Interviewer: The target is a SpoVG family protein from Fibrobacter: MMDGIPLSVSVKPVRTMGDVLGFATADVGGIVRLRSIRVRQTPTGRIYAEFPHVPGGRNGDYYHALDSRFAFRLDRACAAAYRQAIAEEAERKNYTEQP

The starting nanobody, numbered sequentially like the target: QVKLQESGGGLVQPGESLTLSCAVSVRGLPVLLIGWYRQAPGKQREMVASIWIEGHENYLDSVKGRFTVSRDNTKNTVKLQMNSLKPEDTAIYYCNAIILVDGRFKRYWGQGTQVTVSS

The two are predicted to dock like this:
Amino acid sequence: MMDGIPLSVSVKPVRTMGDVLGFATADVGGIVRLRSIRVRQTPTGRIYAEFPHVPGGRNGDYYHALDSRFAFRLDRACAAAYRQAIAEEAERKNYTEQP
Amino acid sequence: QVKLQESGGGLVQPGESLTLSCAVSVRGLPVLLIGWYRQAPGKQREMVASIWIEGHENYLDSVKGRFTVSRDNTKNTVKLQMNSLKPEDTAIYYCNAIILVDGRFKRYWGQGTQVTVSS
Repeated sequence: MMDGIPLSVSVKPVRTMGDVLGFATADVGGIVRLRSIRVRQTPTGRIYAEFPHVPGGRNGDYYHALDSRFAFRLDRACAAAYRQAIAEEAERKNYTEQP
Repeated sequence: QVKLQESGGGLVQPGESLTLSCAVSVRGLPVLLIGWYRQAPGKQREMVASIWIEGHENYLDSVKGRFTVSRDNTKNTVKLQMNSLKPEDTAIYYCNAIILVDGRFKRYWGQGTQVTVSS
């Protein structure tokens, strides 16, 4: 378990078929807000955070985590926030089909 | 057209096991979450167990260690293995799914299957 700087994540899901599930905003320590984090899915289904890349750059991230434990924590927070966003939408519009 | 088909309910004695199954009939739509809710007479419907498309599982505290959820993404089916059943597990069990339909995340319910645990 990582001791940690407070981390608050929200995710806006996308509605397209593909491996990008949504975009996350992360508030780190109440001090820094990270935007434009892609929430992606691996071919095996694991959900992770991808930092925004400089177009055409070889290894160019606009920013990224330096600490792997924090990166892992961010992955999990993004996955949880994605799931929460989906569930919240589904609850707001209670649509039941039972033929 | 979305259809949820439940099976596996029944009458059992305390300590016995049952396996519930649910199949979600969809045409190529992503089924994001499949799971089980239950409702006993006079009580609110409560989430029992669910499993997301990527495998993340959630359980009601009172069933942890006794119930196990699993899903087959190629068939959009979910199973709930219920072990060490107690009279308090008596309820109608409803299959439930969240599916992306027409650009919206929508929740669908099955008709329910009765599980009765009595001596």

All structures and binding effects here are computed rather than measured.

Would H56Y+K106R be a step backward for this binder?

Designer: No, the prediction is more like standing still. In CDR2, Tyr56 rests against the target's Arg83 as histidine does. In CDR3, Lys106 only grazes target Ala90, while Arg106 forms a salt bridge with target Glu97. That brings the pair no net gain, so the starting design remains the baseline.

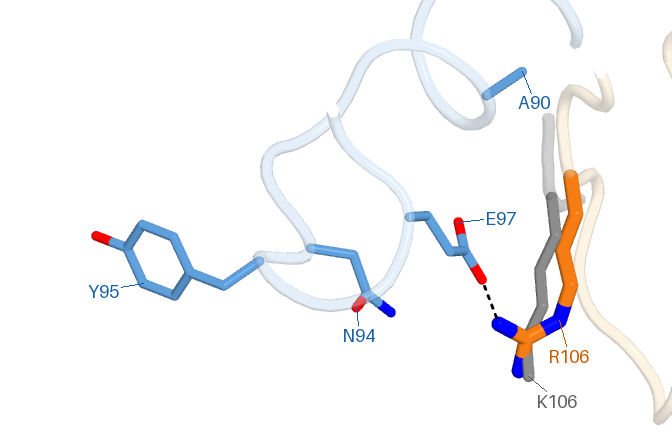
K106R with the old side chain in gray, the new in orange, and target Ala90, Asn94, Tyr95 and Glu97 in blue. In every panel, a dashed line is a polar contact in that particular model; only those that persist from model to model count as bonds in the text.

Interviewer: Does I53N+E54Y help or hurt?

Designer: It hurts predicted binding badly. In CDR2, Ile53 has no stable contact, but Glu54 lies against target Gly45 and Ile47 and pairs with Arg83. The variant cannot be placed reliably. Losing the negative charge is a plausible cause, though Asn53 may contribute.

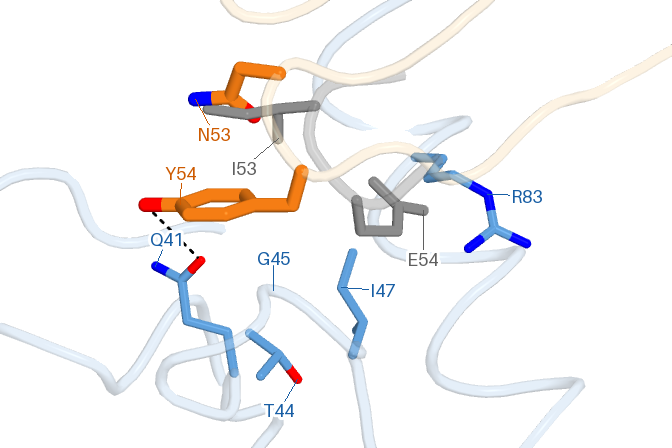
I53N+E54Y with target Gln41, Gly45, Ile47 and Arg83.

Interviewer: How do you evaluate the effect of P30V+G103R on affinity?

Designer: Predicted affinity decreases. Pro30 in CDR1 touches target Met17, and Gly103 in CDR3 brushes target Arg15. The variant's position is uncertain, but valine may loosen CDR1, or the new arginine may repel Arg15.

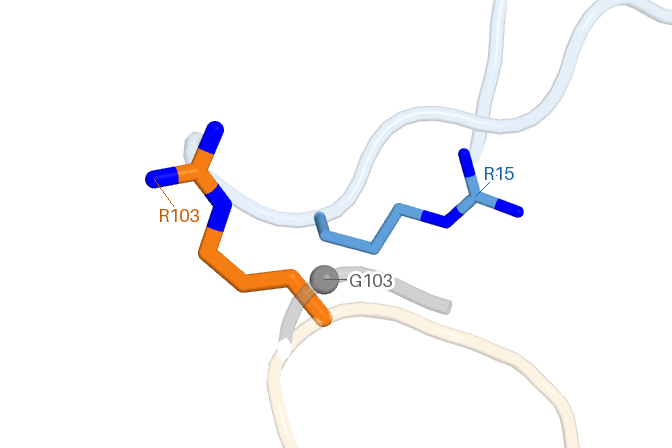
G103R with target Arg15.

Interviewer: Would I34M+I53L hurt how this binder sticks to the target?

Designer: No, it is predicted to help, and both substitutions enter the baseline. Neither position 34 in CDR1 nor 53 in CDR2 touches the target consistently before or after, so the contacts don't explain the gain.

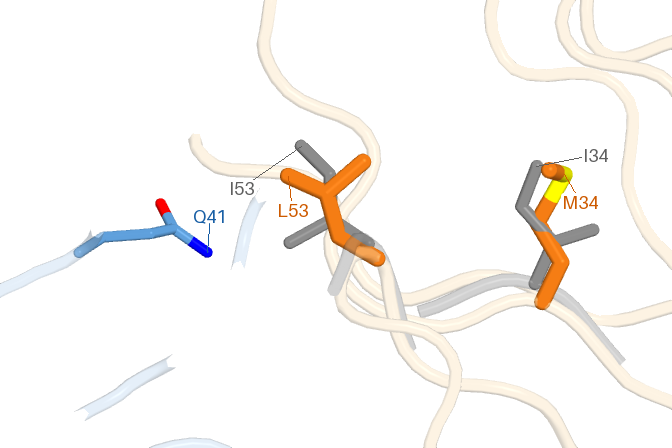
I34M+I53L with target Gln41.

Interviewer: Would R107T be a step backward?

Designer: Yes, modelled binding worsens sharply. Arg107 in CDR3 forms a salt bridge with Glu91 on a target helix. Threonine is short and neutral, so it cannot replace that pairing, which may be why no dependable binding arrangement emerges.

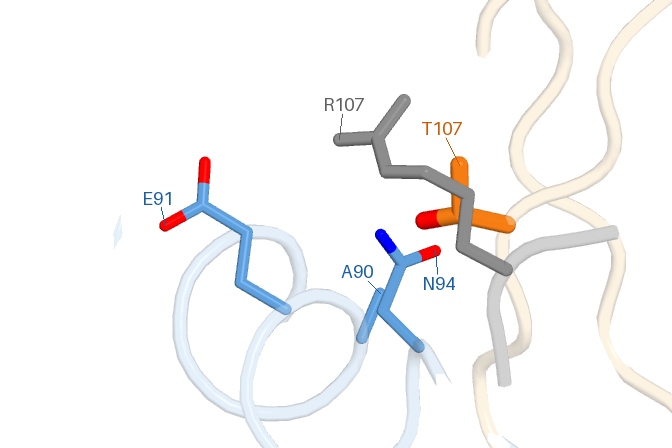
R107T with target Ala90, Glu91 and Asn94.

Interviewer: Does E54D+R107Y help or hurt?

Designer: It is predicted to hurt greatly, leaving the binder's placement unresolved. Asp54 keeps the charge that Glu54 offers target Arg83, whereas Tyr107 gives up the charge facing target Glu91. Given the previous step, I suspect the tyrosine, but this pair alone cannot show that.

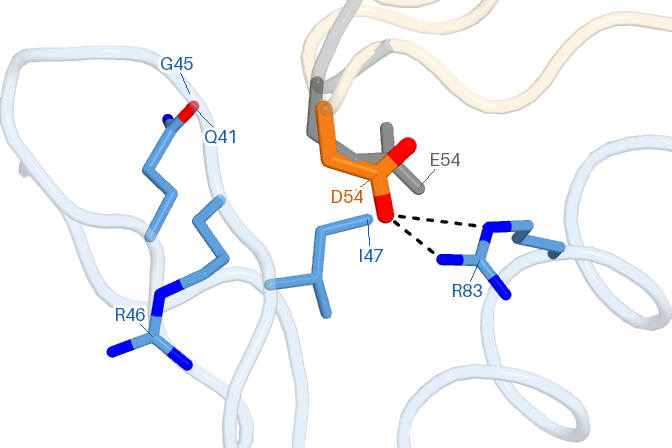
E54D with target Gly45, Ile47 and Arg83.

Interviewer: What is the effect of R107A on affinity?

Designer: Computed affinity falls steeply, again without a trustworthy structure. Alanine is unlikely to crowd anything, so the missing bridge to target Glu91 is the simplest explanation. Small, polar and aromatic replacements all lack the positive charge, and all appear in much poorer designs.

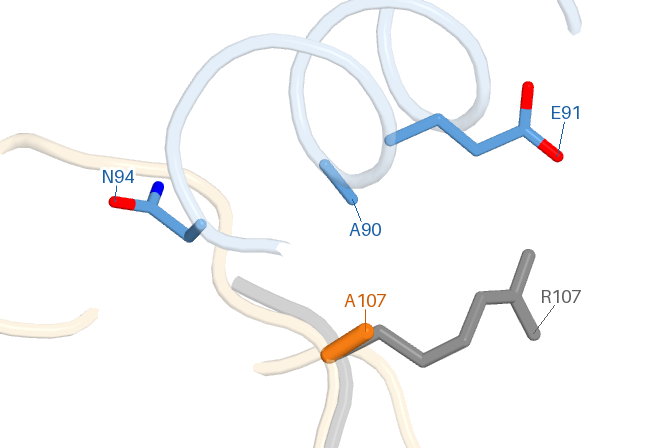
R107A with target Ala90, Glu91 and Asn94.

Interviewer: Would R104D+F105L hurt how the binder sticks?

Designer: Yes, it's predicted to hurt a lot. In CDR3, Asp104 turns a like-charge encounter with target Lys93 into a salt bridge. However, Phe105 nestles among target Pro13, Arg15, Ile86 and Glu89, with a backbone hydrogen bond to Glu89. Leu105 picks up target Ala90 but loses Pro13 and that bond. The binder shifts, and its Ile98 leaves target Ala87. Losing the ring's fit probably outweighs the better charge match.

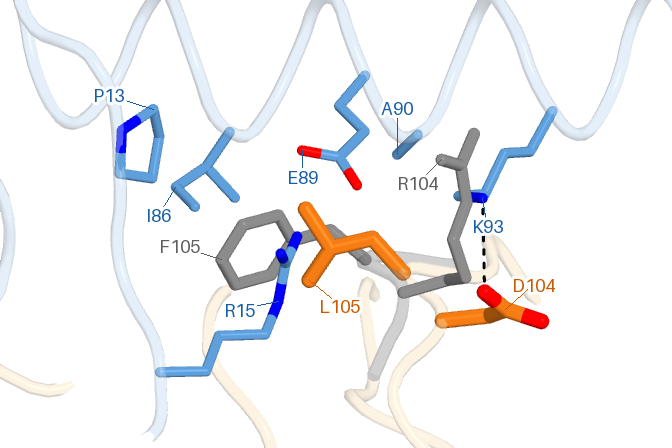
R104D+F105L with target Pro13, Arg15, Ile86, Glu89 and Lys93.

Interviewer: Would I98F+F105Y set the binder back?

Designer: Yes, predicted binding is far worse. Ile98 in CDR3 sits against the target's helical Ala87 and Ala90, where phenylalanine may be too bulky. Tyr105 adds a hydroxyl that may not fit where Phe105 sits. With no reliable structure, both explanations are tentative.

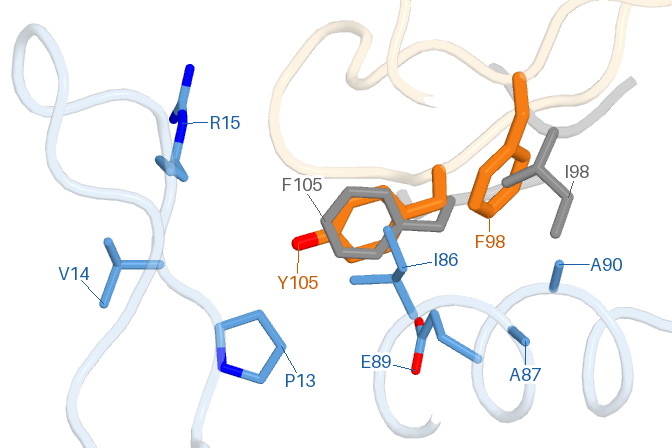
I98F+F105Y with target Pro13, Arg15, Ile86, Ala87 and Ala90.

Interviewer: Does E54D alone help or hurt?

Designer: It helps predicted binding and joins the baseline. The shorter Asp54 keeps the salt bridge to target Arg83 and the contact with Ile47, while releasing Gly45. Target Ala87 now meets the binder's Trp52 instead of Ile98. A shorter acid may let CDR2 settle better against the helix. This also points to R107Y as the trouble in the earlier pair.

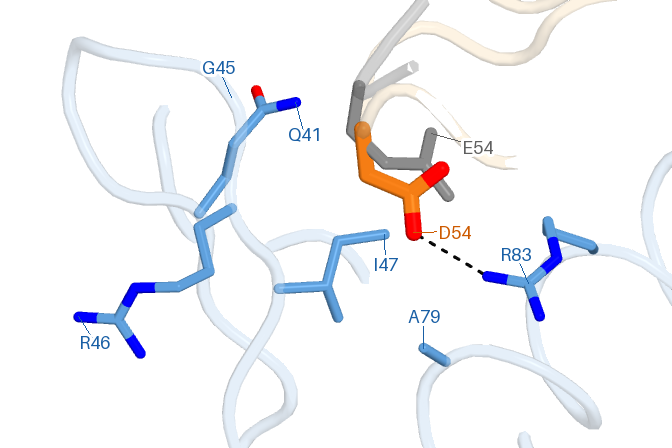
E54D with target Gly45, Ile47, Ala79 and Arg83.

Interviewer: Evaluate the effect of I98V+L100F on affinity.

Designer: Expected affinity decreases greatly. In CDR3, the smaller Val98 still reaches target Ala90. Leu100 touches target Arg15 and Thr16, but Phe100 keeps only Arg15, and the binder's Pro30 loses target Met17. The fit along that target loop seems to suffer, though either substitution could be responsible.

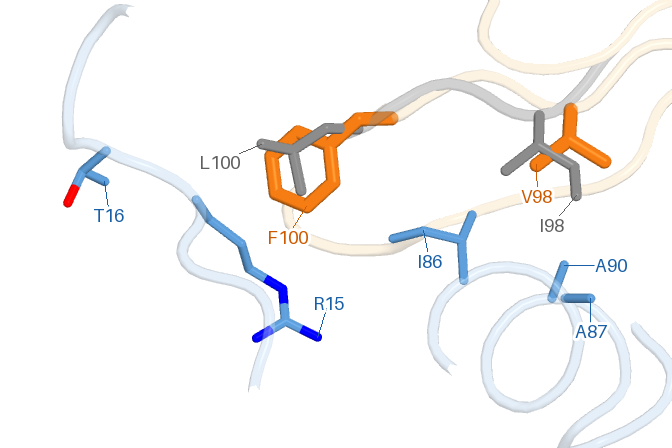
I98V+L100F with target Arg15, Thr16, Ile86 and Ala90.

Interviewer: Would L32P+L53T weaken the binder's hold?

Designer: No, it's actually predicted to help, and both are carried forward. Pro32 in CDR1 keeps leucine's contact with target Ile86. Leu53 by now leans on target Gln41, and Thr53 makes that a hydrogen bond, which suits an amide partner. The binder's Ile98 gains target Ile86, while its Gly103 loses a backbone hydrogen bond to target Arg15. The benefit could come from the new bond, a stiffer CDR1, or both.

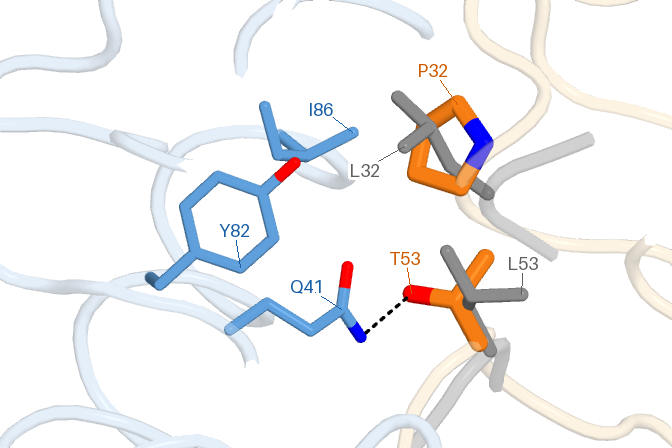
L32P+L53T with target Gln41, Tyr82 and Ile86.

Interviewer: Would K106R by itself be a step backward?

Designer: No, predicted binding stays about level, and the baseline keeps lysine. Lys106 skims target Ala90 and Lys93, while arginine again bridges to Glu97. That target residue lies in a loop, where a charge pair may barely repay the cost of shedding water and losing mobility.

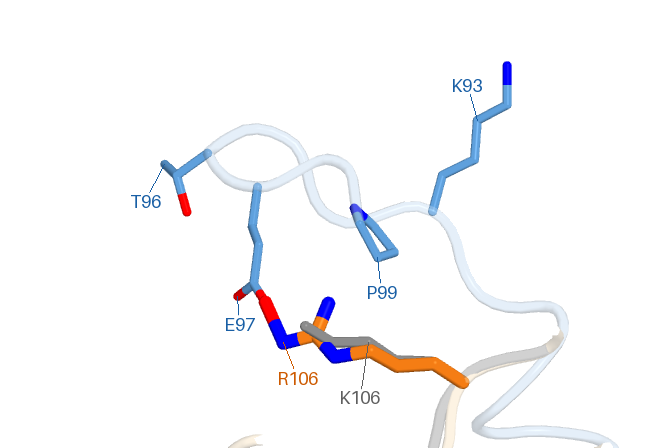
K106R with target Lys93, Thr96, Glu97 and Pro99.

Interviewer: Does W52Q+I98L help or hurt?

Designer: It hurts severely in the prediction. Trp52 in CDR2 covers target Arg83, Ile86 and Ala87, while Ile98 meets target Ile86 and Ala90. Glutamine lacks the broad ring and leucine branches differently, so both could spoil packing on the helix, but the variant's contacts are too uncertain to tell.

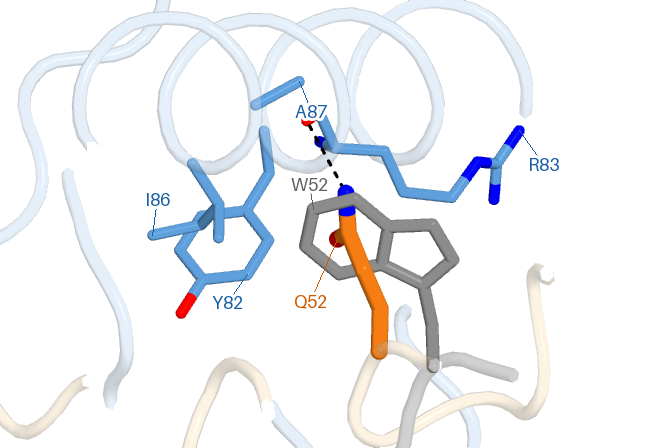
W52Q with target Tyr82, Arg83, Ile86 and Ala87.

Interviewer: How does T53S+L100I affect affinity?

Designer: Modelled affinity drops a long way. Ser53 preserves the hydrogen bond to target Gln41, but Ile100 loses leucine's contact with target Arg15, and the binder's Phe105 loses its backbone bond to target Glu89. Branching nearer the backbone may disturb CDR3, although serine cannot be ruled out.

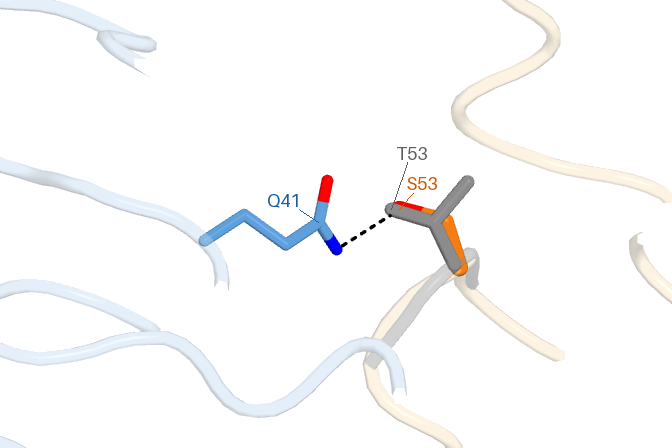
T53S with target Gln41.

Interviewer: Would F105S hurt how the binder sticks?

Designer: Yes, it's predicted to hurt heavily. Ser105 keeps the backbone bond to target Glu89 and adds hydrogen bonds to that residue and the backbone of target Ile86 and Ala90. Yet the ring's contacts with target Pro13 and Arg15 vanish. The binder shifts, its Pro30 leaving target Met17 and its Leu100 leaving Arg15. Extra hydrogen bonds apparently cannot replace a ring spanning this site.

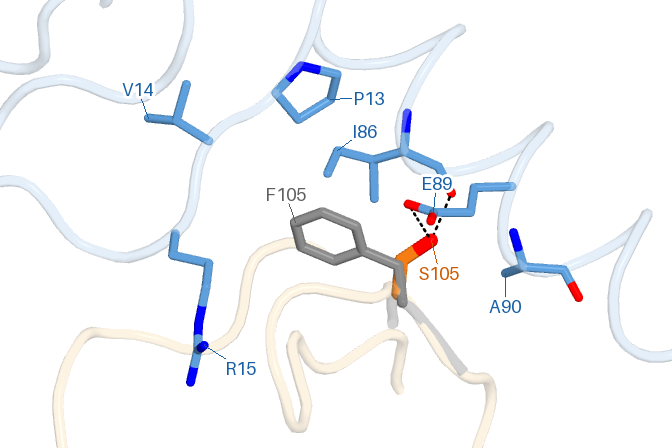
F105S with target Pro13, Arg15, Ile86, Glu89 and Ala90.

Interviewer: Would W52N+F105Y be a step backward?

Designer: Yes, expected binding worsens greatly, with no convincing placement. Asparagine is too small to cover the target helix as Trp52 does, and tyrosine again adds a polar tip at the Phe105 site. Neither appears alone, so their shares of the loss are unknown.

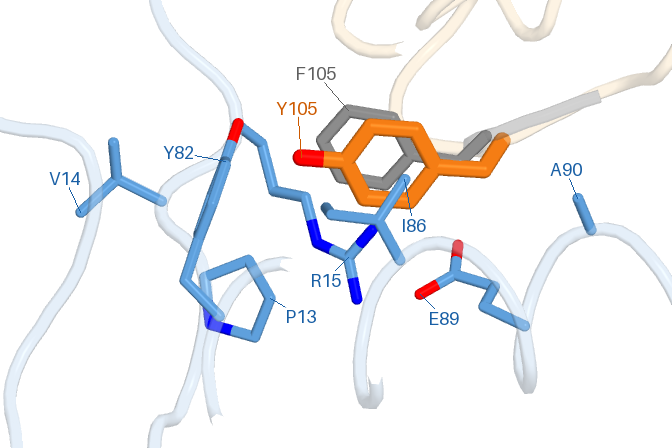
F105Y, overlaid on the baseline's pose, with target Pro13, Arg15, Tyr82, Ile86 and Glu89.

Interviewer: Which design comes out best overall?

Designer: The one carrying L32P+I34M+I53T+E54D, with position 53 changed by way of leucine. It is predicted to bind far better than the start, and its interface is modelled with confidence.

Its sequence is: QVKLQESGGGLVQPGESLTLSCAVSVRGLPVPLMGWYRQAPGKQREMVASIWTDGHENYLDSVKGRFTVSRDNTKNTVKLQMNSLKPEDTAIYYCNAIILVDGRFKRYWGQGTQVTVSS

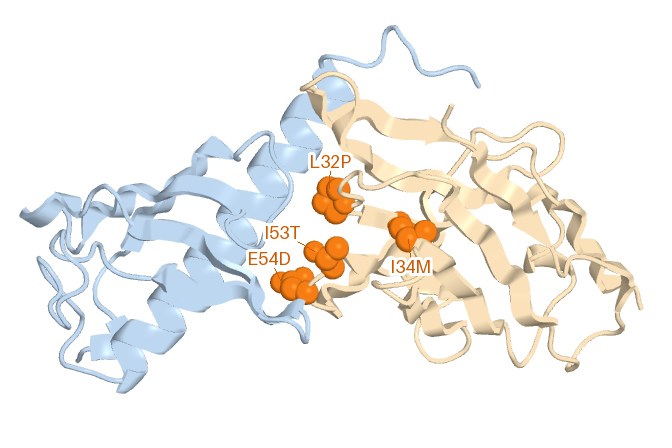
The final complex, with the target in pale blue, the binder in pale orange and side chains that differ from the start as orange spheres.

Interviewer: What does this target want from a binder?

Designer: The predictions favor nonpolar cover for the helix around target Ile86, supplied by the binder's Pro32, Trp52, Ile98 and Phe105. The Phe105 ring also reaches target Pro13 and Arg15, while binder Leu100 and Pro30 meet the target loop at Arg15 and Met17.

Around that patch, they favor an acid at binder position 54 for target Arg83, preferably aspartate, and arginine at 107 for target Glu91. Threonine at 53 suits target Gln41, though its benefit is seen only together with Pro32.

They argue against removing the charge at 107 or the ring at 105. Less certainly, because the evidence comes from paired substitutions, they discourage smaller polar residues at 52, tyrosine at 54 or 105, and reshaping 98 or 100. They favor preserving the existing packing over trading it for extra salt bridges or hydrogen bonds.